# Editing a nanobody against a bacterial DUF305 domain-containing protein

Target, a bacterial DUF305 domain-containing protein: MKARNTLFAVLMLSLPAISAEHSEMKMTDMSTSASSQEYMAGMKDMHDKMMAAVNESDPDKAFAKGMVAHHEGAIAMAETELKYGKVPKMRKLAQDIIKAQKGEIEQMNKWLDSQK

Starting nanobody (numbered sequentially, not by an antibody scheme): QVQLVESGGGLVQPGGSLRLSCAASGRNLFDSDNPLMAWFRQAPGQGLEAVATIFGVIGRTYYADSVKGRFTISRDNSKNTLYLQMNSLRAEDTAVYYCAAGDLAERRYEYWGQGTLVTVSS

Predicted structure:
Amino acid sequence: MKARNTLFAVLMLSLPAISAEHSEMKMTDMSTSASSQEYMAGMKDMHDKMMAAVNESDPDKAFAKGMVAHHEGAIAMAETELKYGKVPKMRKLAQDIIKAQKGEIEQMNKWLDSQK
Amino acid sequence: QVQLVESGGGLVQPGGSLRLSCAASGRNLFDSDNPLMAWFRQAPGQGLEAVATIFGVIGRTYYADSVKGRFTISRDNSKNTLYLQMNSLRAEDTAVYYCAAGDLAERRYEYWGQGTLVTVSS
Repeated sequence: MKARNTLFAVLMLSLPAISAEHSEMKMTDMSTSASSQEYMAGMKDMHDKMMAAVNESDPDKAFAKGMVAHHEGAIAMAETELKYGKVPKMRKLAQDIIKAQKGEIEQMNKWLDSQK
Repeated sequence: QVQLVESGGGLVQPGGSLRLSCAASGRNLFDSDNPLMAWFRQAPGQGLEAVATIFGVIGRTYYADSVKGRFTISRDNSKNTLYLQMNSLRAEDTAVYYCAAGDLAERRYEYWGQGTLVTVSS
């Protein structure tokens, strides 16, 4: 319970700072594990979609679009855990994350659709 | 009891295209919390190869290197159907193609179709 938010924040914060200063980012380094590559791809997609959401001038629409992208990124991380992870406690947490955020995404998308 | 039925295989020339369909019956496989579906193929004298996978709630995809950029997996929840669009076909794509469905949390493809033959020959 306490680790969910900390894990999320640490992963989002740790990506960009080190790679930019010493060498080119090695996003496609062949020595990187399959799970690491999959986590990185999901985080890039999430960040691109969240950045696009800030272009929305309506603050409620920006929230919904941004949080849908954020939740899809969280689900992608949880699915990568289900694909590669071995620890039952972490896999259980991943399944709980998927279930909870799926409902919230549906609610936000339904509201967004009603605004067009 | 879920059943998977493939269709759309046949003979095609190199460079051509085919679209495979996999109709599911019994249960809507795309409404689960952890959907996992794939197309596998088995060429003569070879083992099964996963060529395209679509998984999870958001429908992330994986492709084998040999088909990347040429094949596209997709799904239609309203028709309970999985598709494989195969473009720029090559002789080495000749195989029996199988549709499979399962659960990502279990890491298992529980349901399999009977297969559809794709032959790429000039």

All structures and effects on binding described here were computed predictions, not measurements.

## Design 1: Asp33Ile/Arg107Asn

In the starting binder, which served as the first template, Asp33Ile/Arg107Asn reduced predicted binding. Binder Asp33, in the CDR1 loop, had formed a salt bridge with target Lys102. Binder Arg107, in CDR3, had hydrogen-bonded to the backbone of target Leu82, Lys83 and Gly85, despite the nearby positive charge of target Arg91. The variant could not be placed reliably, and neither edit could be blamed alone. Both were dropped.

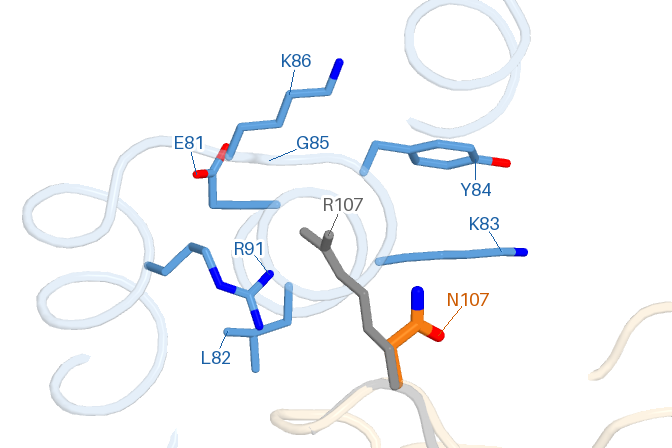
Arg107Asn overlaid on the template's pose, with the old side chain gray, the new one orange, and target residues including Leu82, Lys83, Gly85 and Arg91 blue. These views use one predicted model apiece and draw its polar contacts as dashes; the description keeps to bonds found in a majority of the models.

## Design 2: Arg60Leu

Predicted binding for the Arg60Leu variant was lower than for the template, which was retained. Binder Arg60, in CDR2, had formed salt bridges with target Glu38 and Glu79 and hydrogen bonds with target Thr80 and the Ala76 backbone. Leucine can supply neither charge nor side-chain hydrogen bonds, which probably explained why no dependable binding mode emerged.

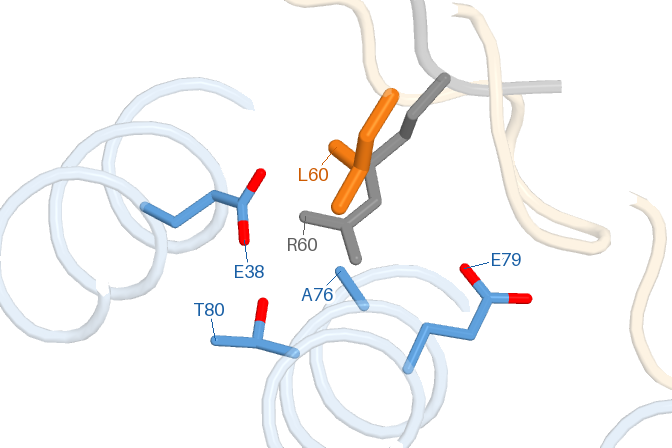
Arg60Leu beside target Glu38, Ala76, Glu79 and Thr80.

## Design 3: Asp33Ala

When Asp33Ala was made, predicted binding stayed about level. The salt bridge to target Lys102 disappeared, and the alanine only grazed target Ile98. The binder shifted, however, bringing its Val57 against target Ile75 and Ile98. Either the salt bridge contributed little or the new hydrophobic contacts made up for it. The template kept Asp33.

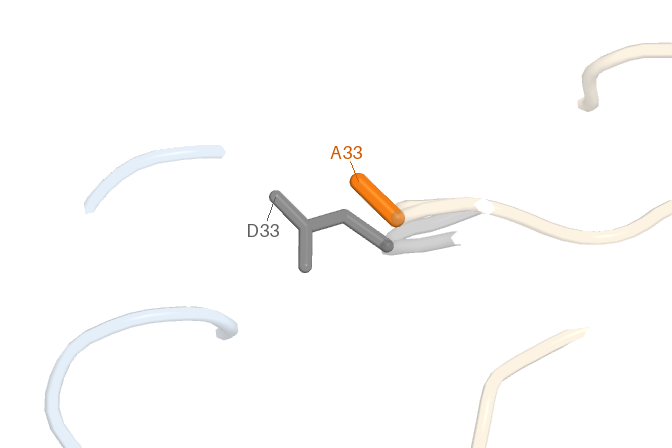
Asp33Ala, with the old binder overlaid on the new pose and no target residue near enough to draw.

## Design 4: Asp33Ile

In this binder, Asp33Ile alone weakened predicted binding and was not kept. It removed the charge that had paired with target Lys102 and left the binder's placement uncertain. Since alanine had been tolerated, the lost charge was an insufficient explanation. The bulkier, β-branched isoleucine may have fitted the loop or the interface poorly.

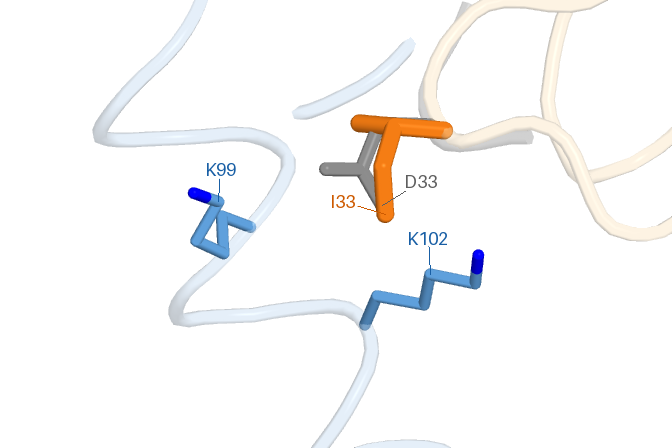
Asp33Ile overlaid on the template's pose, near target Lys99 and Lys102.

## Design 5: Asp33Ile/Ala105Leu

Computed binding for Asp33Ile/Ala105Leu fell below that of the template, and the pair was discarded. Binder Ala105, in CDR3, had rested against target Leu82 and Gln95 and made a backbone hydrogen bond to target Arg91. No trustworthy pose showed whether leucine could fit there. Because Asp33Ile was unfavorable by itself, the effect of Ala105Leu remained unknown.

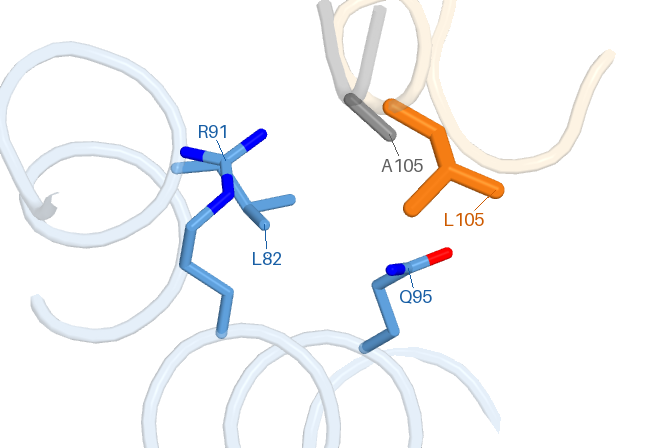
Ala105Leu overlaid on the template's pose, near target Leu82, Arg91 and Gln95.

## Design 6: Asp33Ile/Leu104Ile

With Asp33Ile/Leu104Ile, modelled binding went down, leaving the template unchanged. Binder Leu104, in CDR3, had lain against Glu79, Leu82 and Lys83 on a target helix. Isoleucine preserves hydrophobicity but branches closer to the backbone. The variant's pose was unresolved, and Asp33Ile again obscured any effect of the second edit.

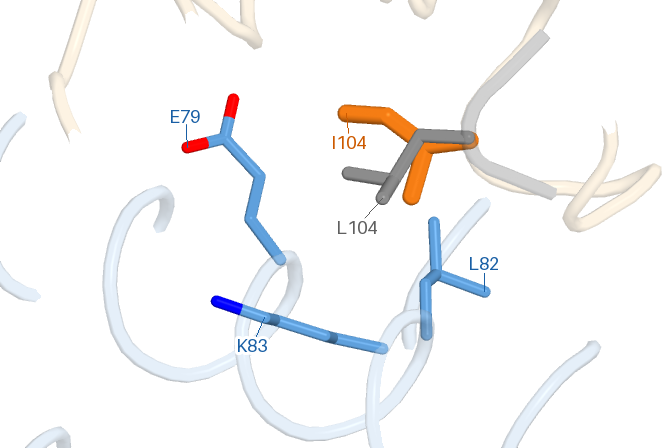
Leu104Ile overlaid on the template's pose, near target Glu79, Leu82 and Lys83.

## Design 7: Ser32Asp/Ile58Phe

In this binder, Ser32Asp/Ile58Phe greatly boosted predicted binding. Binder Ile58, in CDR2, had contacted target Glu72 and Ala76. Phenylalanine kept the first contact and exchanged the second for target Ile75 and Ile105, while binder Val57 also settled against Ile75. Binder residue 32 merely brushed target Lys102 before and after.

An aromatic ring covering hydrophobic side chains seemed the likelier source of the gain, although aspartate could have added electrostatic attraction and neither edit was tested alone. Both entered the template.

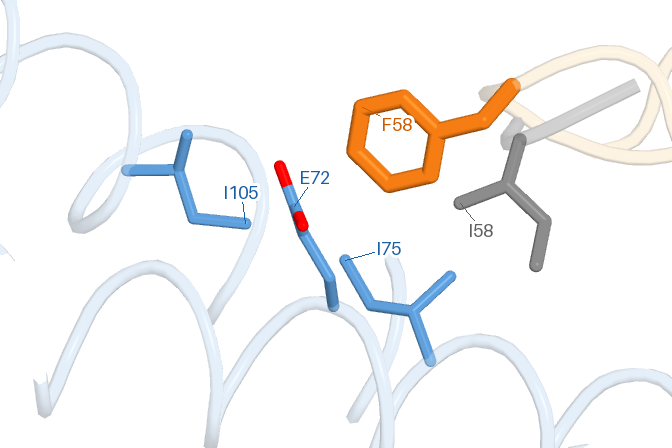
Ile58Phe near target Glu72, Ile75 and Ile105, with the old binder overlaid on the new pose.

## Design 8: Gly56Arg

Predicted binding for the Gly56Arg variant was far lower than for the template, so glycine stayed. Binder Gly56, in CDR2, had made only glancing contact with target Glu79. Although arginine offered a complementary charge, the variant had no convincing placement. There may have been no room for a long side chain, or the loop may have needed backbone angles that favor glycine.

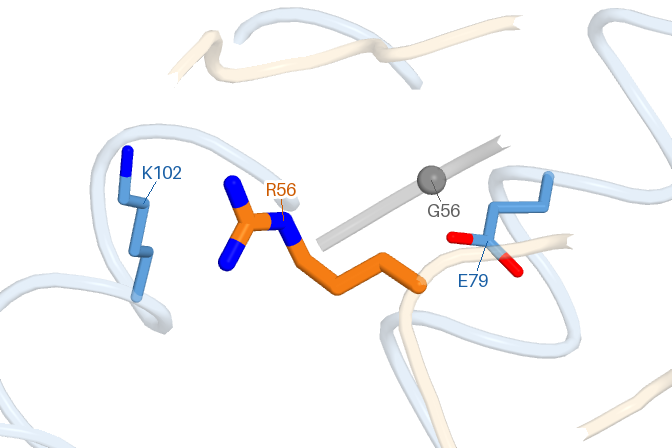
Gly56Arg beside target Glu79 and Lys102.

## Design 9: Asn34Phe

When Asn34Phe was introduced, predicted binding went up. Binder Asn34, in CDR1, had scarcely reached target Leu82, Gln95 and Ile98. Phenylalanine nestled against all of them and target Lys99, although the binder shifted and its Ala105 lost contact with Leu82. The larger, nonpolar ring probably covered a partly hydrophobic patch that asparagine had left underused. This design became the template.

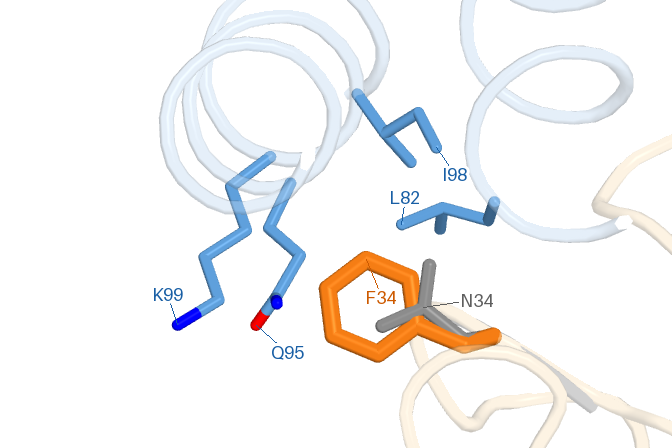
Asn34Phe beside target Leu82, Gln95, Ile98 and Lys99.

## Design 10: Leu104Asn/Glu110Phe

In this binder, Leu104Asn/Glu110Phe reduced expected binding, and neither edit was kept. The pose moved, and binder Asn104 only skimmed target Glu79, Leu82, Lys83 and Arg91, whereas leucine had fitted closely against the first three. Binder residue 110 had no consistent target contact in either form. Lost nonpolar packing was the simpler explanation, but an indirect effect of Glu110Phe remained possible.

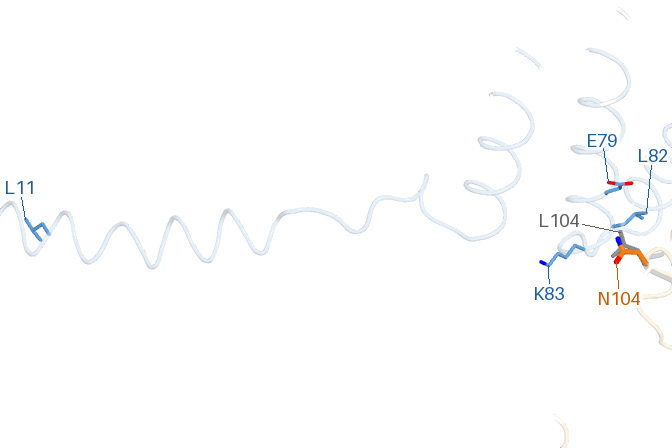
Leu104Asn beside target Leu11, Glu79, Leu82 and Lys83.

## Design 11: Phe34Glu

Modelled binding for Phe34Glu was weaker than for the template. The binder's glutamate still touched target Leu82 but gave up target Gln95, Ile98 and Lys99, and formed no salt bridge with that lysine. Renewed contact between binder Ala105 and target Leu82 did not compensate. The patch appeared to favor a broad nonpolar surface over a smaller polar or charged group, and Phe34 stayed.

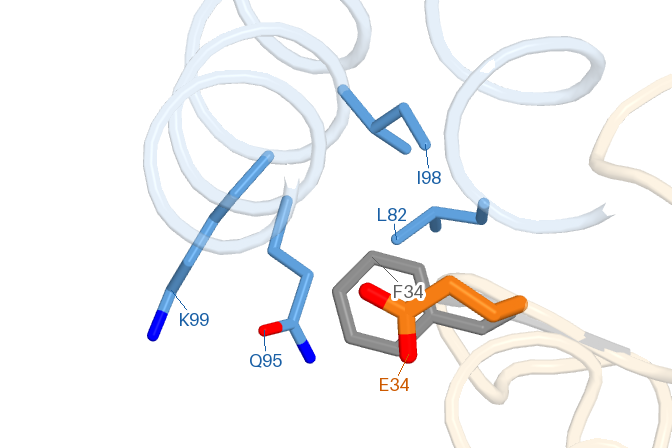
Phe34Glu beside target Leu82, Gln95, Ile98 and Lys99.

## Design 12: Tyr62Asp

With Tyr62Asp, computed binding rose. Binder Tyr62, in CDR2, had lightly touched target Glu38 and Lys83. In a shifted pose, aspartate formed a salt bridge with Lys83, and binder Arg60 gained packing against target Glu79. These gains apparently outweighed placing a negative charge near target Glu38. Asp62 joined the template.

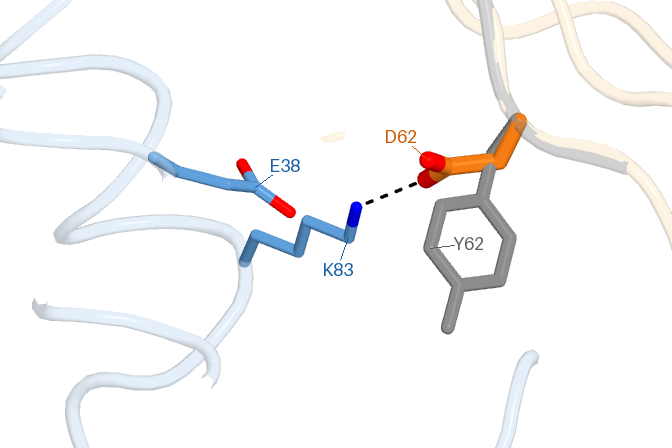
Tyr62Asp near target Glu38 and Lys83, with the old binder overlaid on the new pose.

## Design 13: Leu104Lys

In this binder, Leu104Lys sharply reduced predicted binding and was rejected. Lysine kept contact with target Leu82 and Lys83 but left target Glu79, forming a salt bridge with target Glu24 instead. As the pose changed, binder Phe58 lost its packing against target Ile105, as did binder Arg60 against target Ala76. The new charge pair seemed to come at the cost of fit elsewhere.

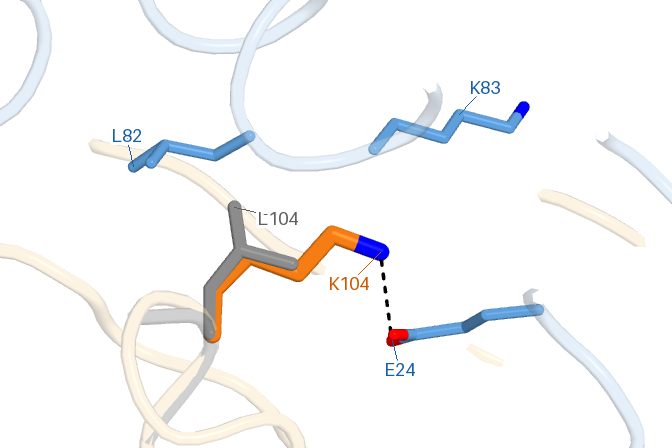
Leu104Lys near target Glu24, Leu82 and Lys83, with the old binder overlaid on the new pose.

## Design 14: Leu104Tyr/Tyr109Phe

Predicted binding for Leu104Tyr/Tyr109Phe was far below that of the template, which was retained. Binder Tyr104 hydrogen-bonded to target Glu79 and lay against it and Leu82, but lost target Lys83. Binder residue 109, previously without a stable contact, grazed target Phe8.

The shifted binder lost its Asp33 salt bridge to target Lys102, along with the packing of its Phe58 and Arg60 against target Ile105 and Ala76, respectively. The bulk of Tyr104 may have displaced it, though the edits were not separated.

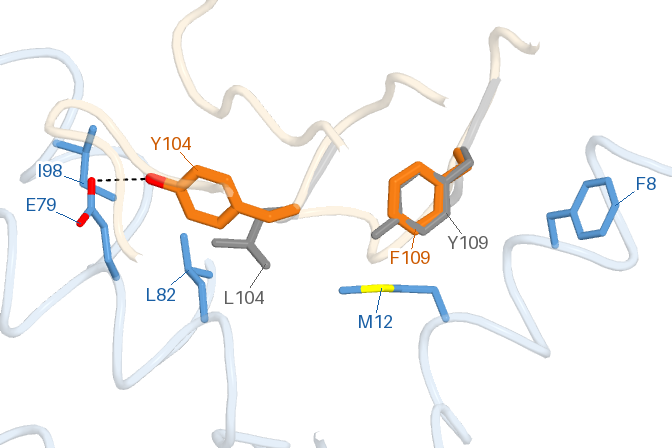
Leu104Tyr/Tyr109Phe near target Phe8, Met12, Glu79, Leu82 and Ile98, with the old binder overlaid on the new pose.

## Design 15: Arg60Lys

When Arg60Lys was made, expected binding dropped, so arginine stayed. Lysine preserved the salt bridge to target Glu38 but lost the interactions with target Ala76, Glu79 and Thr80. The accompanying shift eased the like-charge contact between binder Asp62 and target Glu38 without rescuing the design. Charge alone appeared insufficient: arginine's flat guanidinium group can engage more partners at once than lysine's amine.

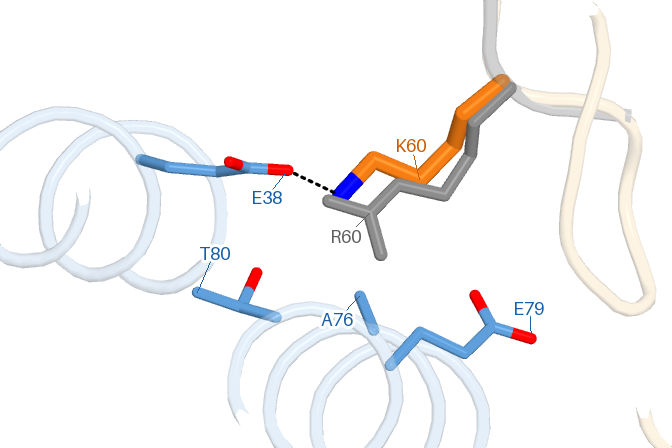
Arg60Lys near target Glu38, Ala76, Glu79 and Thr80, with the old binder overlaid on the new pose.

## Design 16: Phe55Leu/Thr61Arg

In this binder, Phe55Leu/Thr61Arg lowered modelled binding and was set aside. Binder residue 55 still rested against target Lys83, and binder residue 61 still lacked a persistent contact. However, the pose moved, costing binder Arg60 its salt bridge to target Glu79 and its packing against target Ala76 and Glu79. Either CDR2 edit could have disturbed the arginine's position.

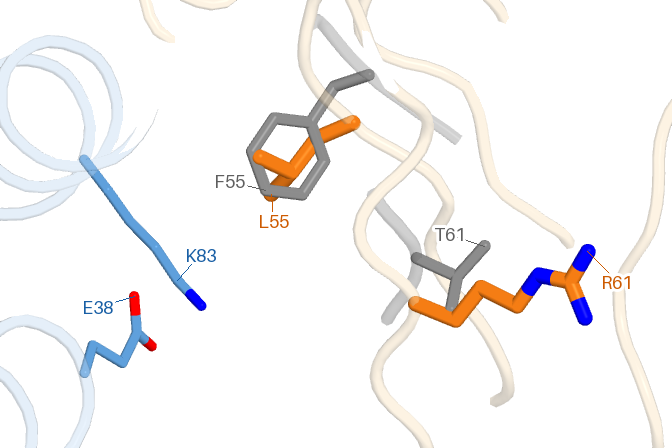
Phe55Leu/Thr61Arg beside target Glu38 and Lys83.

## Design 17: Ala105Val

Computed binding for the Ala105Val variant was roughly level with the template. Despite a shift in pose, valine preserved alanine's backbone hydrogen bond to target Arg91 and its contact with target Gln95. The extra methyl groups seemed to be accommodated without finding new partners, and the template kept alanine.

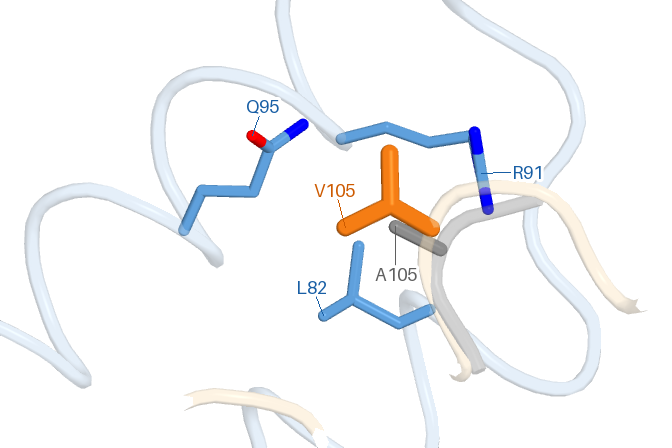
Ala105Val near target Leu82, Arg91 and Gln95, with the old binder overlaid on the new pose.

## Design 18: Tyr109Asn

With Tyr109Asn, predicted binding went down, and the edit was dropped. Binder Tyr109 had made no lasting target contact, and asparagine only brushed target Leu7. The pose shifted, and binder Arg60 lost its packing against target Glu79. The local contacts did not explain the result, though tyrosine may have supported the shape of CDR3.

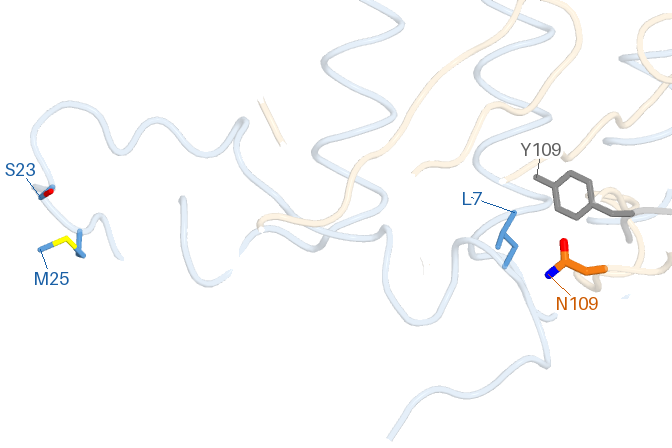
Tyr109Asn beside target Leu7, Ser23 and Met25.

## The final design

Design 12 was the best overall, carrying Ser32Asp/Asn34Phe/Ile58Phe/Tyr62Asp. It was predicted to bind far better than the starting nanobody, with a confidently modelled interface.

Final sequence: QVQLVESGGGLVQPGGSLRLSCAASGRNLFDDDFPLMAWFRQAPGQGLEAVATIFGVFGRTDYADSVKGRFTISRDNSKNTLYLQMNSLRAEDTAVYYCAAGDLAERRYEYWGQGTLVTVSS

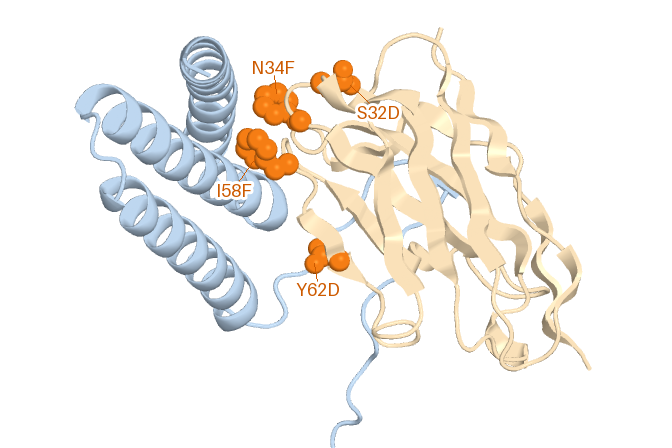
The whole final complex, with the target pale blue, the binder pale orange, and side chains that differ from the start as orange spheres.

## What the target wants from a binder

The predictions favored aromatic side chains on the nonpolar patches of the target's helices: binder Phe34 against target Leu82 and Ile98, and binder Phe58, introduced together with Asp32, against target Ile75 and Ile105. At binder position 104, leucine suited the surface formed by target Glu79, Leu82 and Lys83. Lysine there was strongly disfavored, and the other replacements fared poorly but were tested only alongside second edits.

The favored polar contacts centered on binder Arg60, which linked target Glu38, Ala76, Glu79 and Thr80, and for which neither leucine nor lysine was an adequate substitute. Binder Asp62 paired with target Lys83, and binder Arg107 held the target backbone at the end of a helix, although its contribution was never isolated. Binder position 33 accepted aspartate or alanine, and position 105 alanine or valine.

The predictions argued against isoleucine at binder position 33, glutamate at 34, arginine at 56, asparagine at 109 and the Phe55Leu/Thr61Arg pair. They also disfavored gaining a salt bridge or hydrogen bond while loosening the packing of binder Phe58 and Arg60.